The starting design is an antibody Fv that sits across two helices and a strand of the Nocardia addiction module toxin RelE.

Target: MPSVYSGQEELRWVGDALDRLRELPQPVQRGLGYGLHRVQTGQTPLDFKPMPTVGSGAFELRFRDRTGAYRMFYVARFGDVVYVLHTFTKKTQKTAPGDLSVGRDRYRAAEADARKG

Starting design: VH: EVQLLESGGGLVQPGGSLRLSCAASGFTFSDATMSWVRQAPGKGLEWVSSIGSNGFGIYYADSVKGRFTISRDNSKNTLYLQMNSLRAEDTAVYYCARRPLTSGGGSEESWVWGQGTTVTVSS VL: QAVLTQPASLSASPGASASLTCTLRSGLSIAIYQVYWYQQKPGSPPQYLLRYYSDSDKQQGSGVPSRFSGSKDASANAGILLISGLQSEDEADYYCMIDLQGKEVFGGGTKLTVL

Binding has not been measured; all structures and outcomes here are computed predictions. Numbering is sequential along each chain. Binder residues are marked VH or VL, and unmarked residues belong to the target.

VH covers the mostly helical stretch from D19 to R30. VL lies against E10 to G15 and the helix bearing R106 and D113. Each candidate is made from the template, the best design so far.

Here is the call for VL Q101N: predicted binding is up. In CDR-L3, glutamine hydrogen-bonds to E10 and the L11 backbone. Asparagine gives up E10, but bonds to the backbones of both L11 and W13 and rests against W13. The shorter amide seems to fit this strand better. This candidate becomes the template.

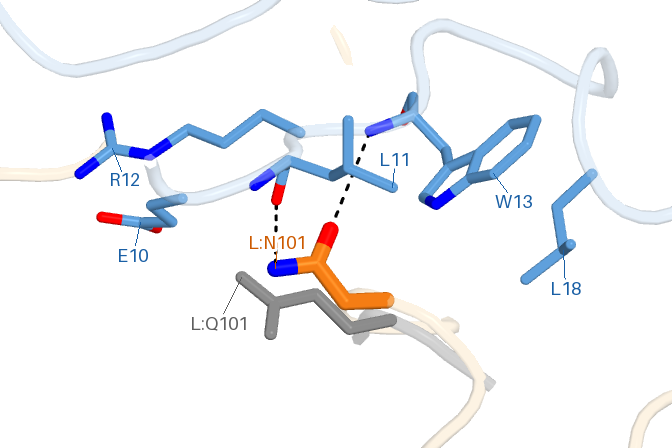
VL Q101N beside E10, L11 and W13, with the old side chain gray, the new one orange and target residues blue. Throughout, dashed lines are the polar contacts of just the one model drawn; the discussion ignores those that don't recur across predictions.

Note on VH F56Y + VL Y53F: modelled binding stays put. The CDR-H2 tyrosine hydrogen-bonds to Q26 but loses the packing on Q29 and R30. The CDR-L2 phenylalanine extends its contact from G15 to V14, R106 and A109, and VL S54 gains a bond to D105. Gains and losses may cancel, and the template stands.

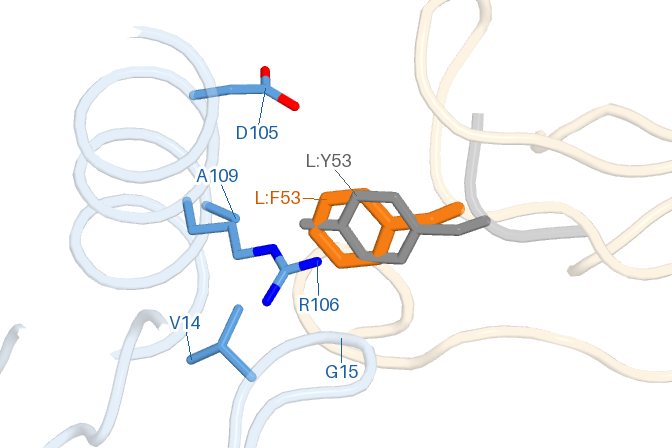
VL Y53F with V14, G15, R106 and A109.

Under VH R99S, the interface is expected to become far weaker. The CDR-H3 arginine forms a salt bridge with D19, whereas the serine candidate cannot be placed reliably on the target. Serine has neither the charge nor the reach for that bridge, which appears to outweigh any repulsion from nearby R22. Arginine stays.

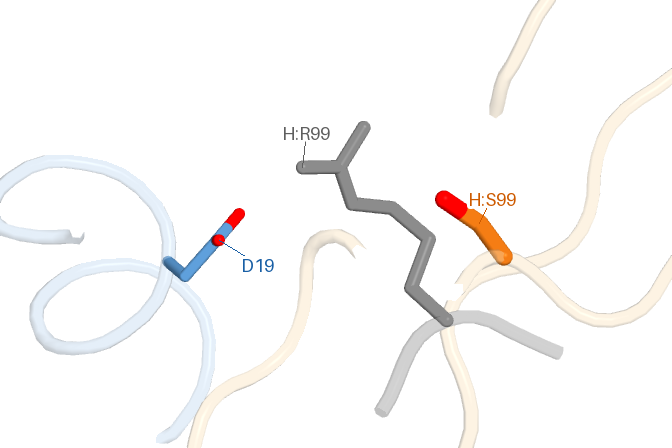
VH R99S with D19.

The computed outcome of VH S53E is a complex of about the same stability. Serine in CDR-H2 hydrogen-bonds to the backbones of R22 and L24, while glutamate only grazes this region. The contacts do not explain why the loss costs so little. The change is not kept.

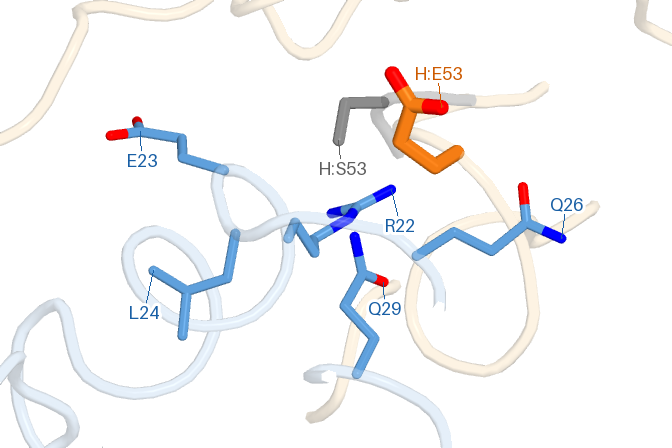
VH S53E near R22, L24, Q26 and Q29.

The call for VH G105S + VH E109L is that predicted binding is up. Neither CDR-H3 position holds a lasting target contact, before or after. Replacing glycine may stiffen the loop, and removing a negative charge may suit an acidic patch of the target, but neither change is tested alone. Both enter the template.

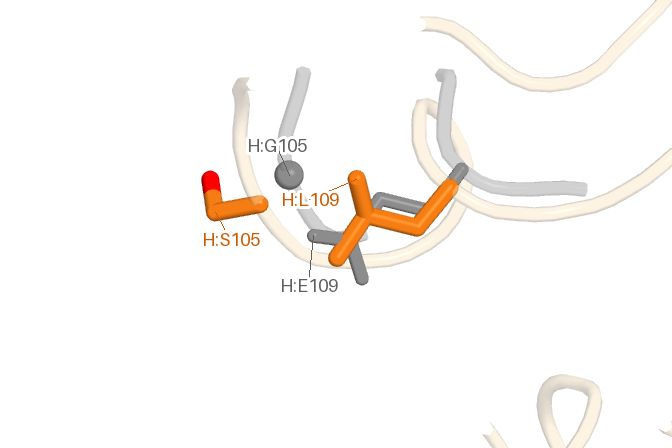
VH G105S + VH E109L, with no target residue close enough to draw.

Note on VH G52W: modelled binding goes up. Glycine in CDR-H2 scarcely reaches R22, while tryptophan lies against both R22 and Q29. The surroundings rearrange: VH S50, VH S53 and VH G57 lose hydrogen bonds to R22, VH T33 and VH R99 now pack against it, and VH N54 bonds to Q29. A broad aromatic face suits arginine, and the new packing apparently more than repays the lost bonds. The change is carried forward.

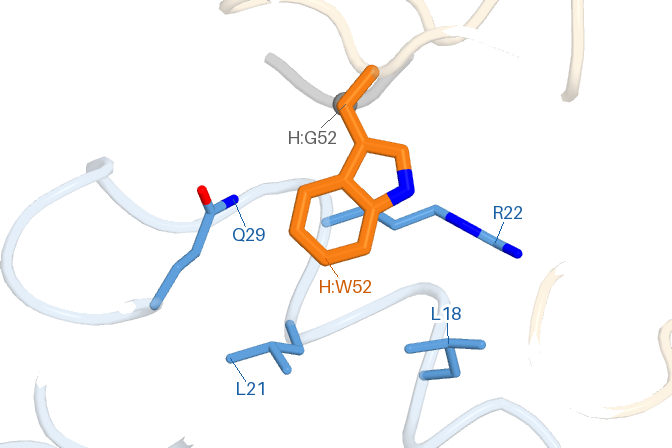
VH G52W with L18, L21, R22 and Q29.

Under VL L28I, the interface is predicted to become neither stronger nor weaker. Leucine in CDR-L1 brushes R12, D113 and K116, and its isomer settles against R12. This small shift in packing seems to matter little, and the template keeps leucine.

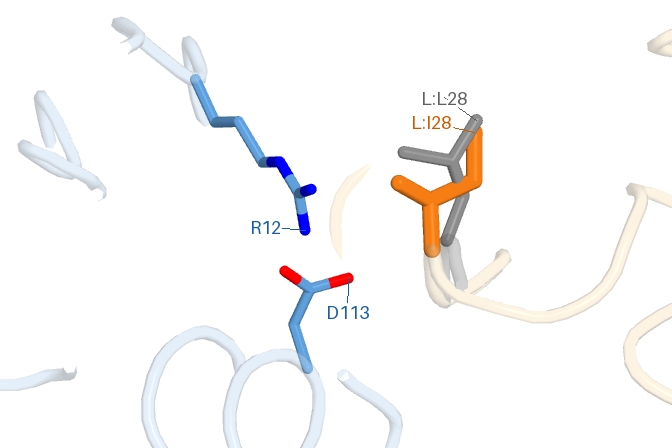
VL L28I with R12 and D113.

The expected outcome of VL Q34N + VL Y53N is a greatly destabilized complex. Glutamine in CDR-L1 touches G15 and D16 and hydrogen-bonds to D19; the shorter asparagine retains only G15. At VL 53, removing the ring leaves little contact with G15. VH S103 also loses its hydrogen bonds to E23. Lost reach is a plausible cause, though the blame cannot be divided between the changes. Neither is kept.

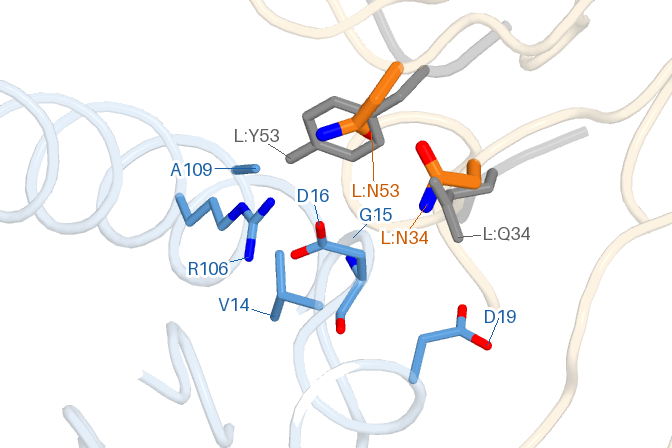
VL Q34N + VL Y53N near G15, D16 and D19.

Here is the call for VL N101H: computed binding is flat. In this template, asparagine bonds to the L11 backbone. Histidine bonds to the W13 backbone instead and packs against R12 and W13. Nearby, VL A31 gains contact with A109 while VL G27 loses its bond to R12. The trade looks even, and asparagine stays.

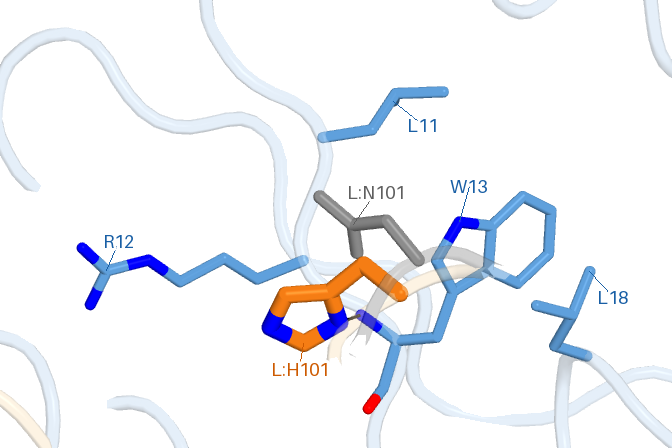
VL N101H beside L11, R12 and W13.

Note on VL Y53F alone: predicted binding goes down. Without its hydroxyl, the ring touches V14 and R106 as well as G15. Across the interface, however, VH R99 stops packing against R22 and VH S103 loses its bonds to E23. These distant losses may outweigh the local gain. Context probably matters, since this change is neutral alongside VH F56Y on an earlier template. Tyrosine is retained.

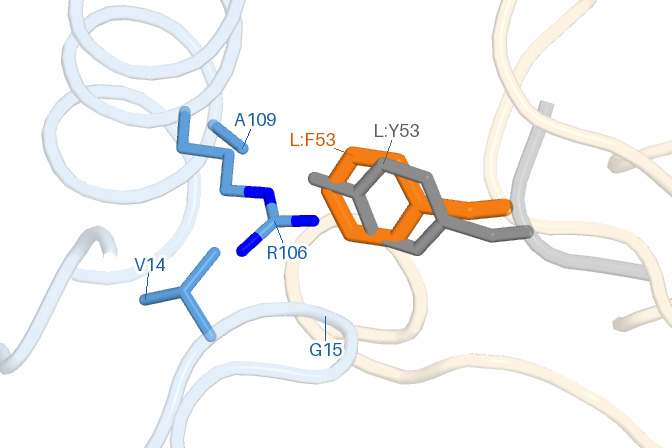
VL Y53F with V14, G15 and R106.

Under VH N54G + VH T102R, the modelled interface keeps about the same strength. Glycine gives up the hydrogen bond to Q29. Arginine in CDR-H3 gains a salt bridge with D16 and preserves the backbone bond to E23, but it loses threonine's side-chain bond to E23 and brings positive charge close to R20. The new bridge may simply offset these costs. The template stands.

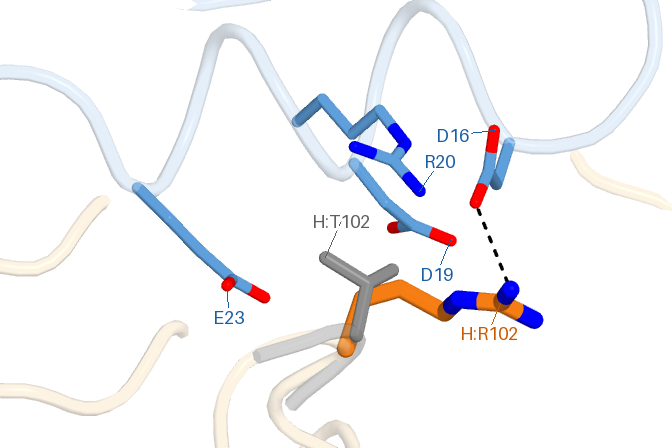
VH T102R among D16, D19, R20 and E23.

As for the outcome of VH F56A, predicted stability is essentially unchanged. Phenylalanine spans Q26, Q29 and R30, while alanine reaches only Q26. The ring's extra contacts therefore seem to contribute little, although the template keeps it.

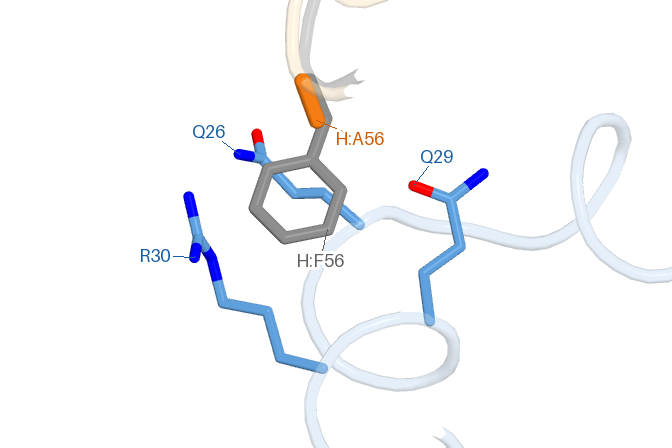
VH F56A with Q26, Q29 and R30.

The call for VH N54Y + VL Y33R is that expected binding is down. The new VH tyrosine forfeits the bond to Q29 and only skims Q26. In CDR-L1, arginine replaces a ring lightly touching R12 and W13 with a positive charge beside R12. The bonds from VL G27 to R12 and from VH S103 to E23 also disappear. Repulsion may contribute, but the pair does not isolate it. Both changes are dropped.

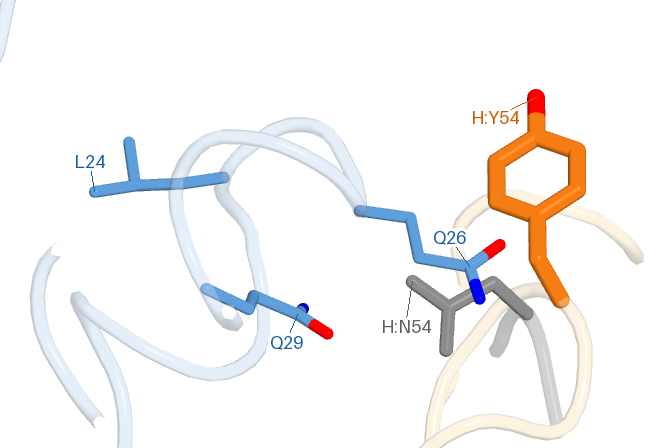
VH N54Y near L24, Q26 and Q29.

Note on VH F56L + VL Y36H: computed binding stays put. Leucine retains packing on Q29 and R30 but not Q26, and histidine in CDR-L1 loses a marginal contact with D19. Neither loss appears important, and the template is unchanged.

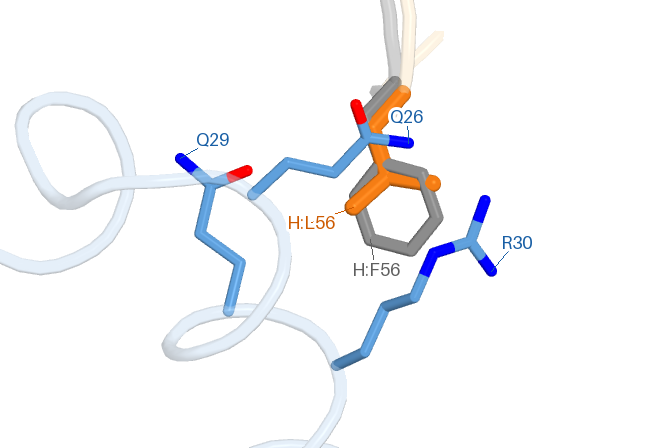
VH F56L with Q26, Q29 and R30.

Under VH W52Y, the interface is predicted to become much weaker. Tyrosine still packs against R22 and even hydrogen-bonds to it, but no longer covers Q29. VH T33 also loses R22, and VH F56 loses R30. Tyrosine may be bulky enough to disturb the bonding that glycine allows, yet too narrow to supply tryptophan's packing. Tryptophan stays.

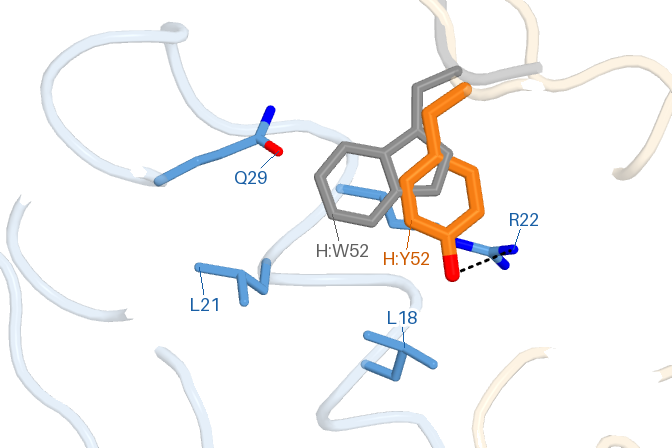
VH W52Y with L18, L21, R22 and Q29.

The best design overall carries VH G52W + VH G105S + VH E109L + VL Q101N. Its interface is modelled with confidence, and it is predicted to bind far better than the starting design.

Final design: VH: EVQLLESGGGLVQPGGSLRLSCAASGFTFSDATMSWVRQAPGKGLEWVSSIWSNGFGIYYADSVKGRFTISRDNSKNTLYLQMNSLRAEDTAVYYCARRPLTSGSGSELSWVWGQGTTVTVSS VL: QAVLTQPASLSASPGASASLTCTLRSGLSIAIYQVYWYQQKPGSPPQYLLRYYSDSDKQQGSGVPSRFSGSKDASANAGILLISGLQSEDEADYYCMIDLNGKEVFGGGTKLTVL

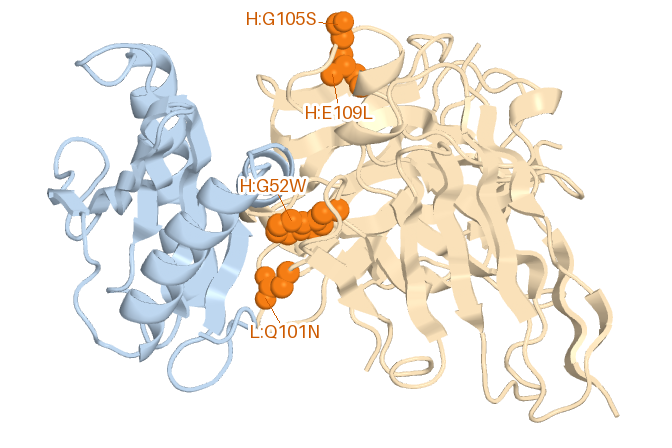
The final complex, with the target pale blue, the binder pale orange and the changed side chains as orange spheres.

Against this target, the predictions favor tryptophan at VH 52 to cover R22 and Q29, arginine at VH 99 to pair with D19, and asparagine or histidine at VL 101 to bond with the strand backbone. They also favor keeping the reach of VL Q34 and VL Y53, the CDR-H3 hydrogen bonds to E23, and VH S105 with VH L109 away from the contact surface. VH 56 appears tolerant of smaller side chains. The changes to avoid are serine at VH 99, tyrosine at VH 52, phenylalanine alone at VL 53, shortening VL 34 and VL 53 together, and pairing tyrosine at VH 54 with a positive charge beside R12.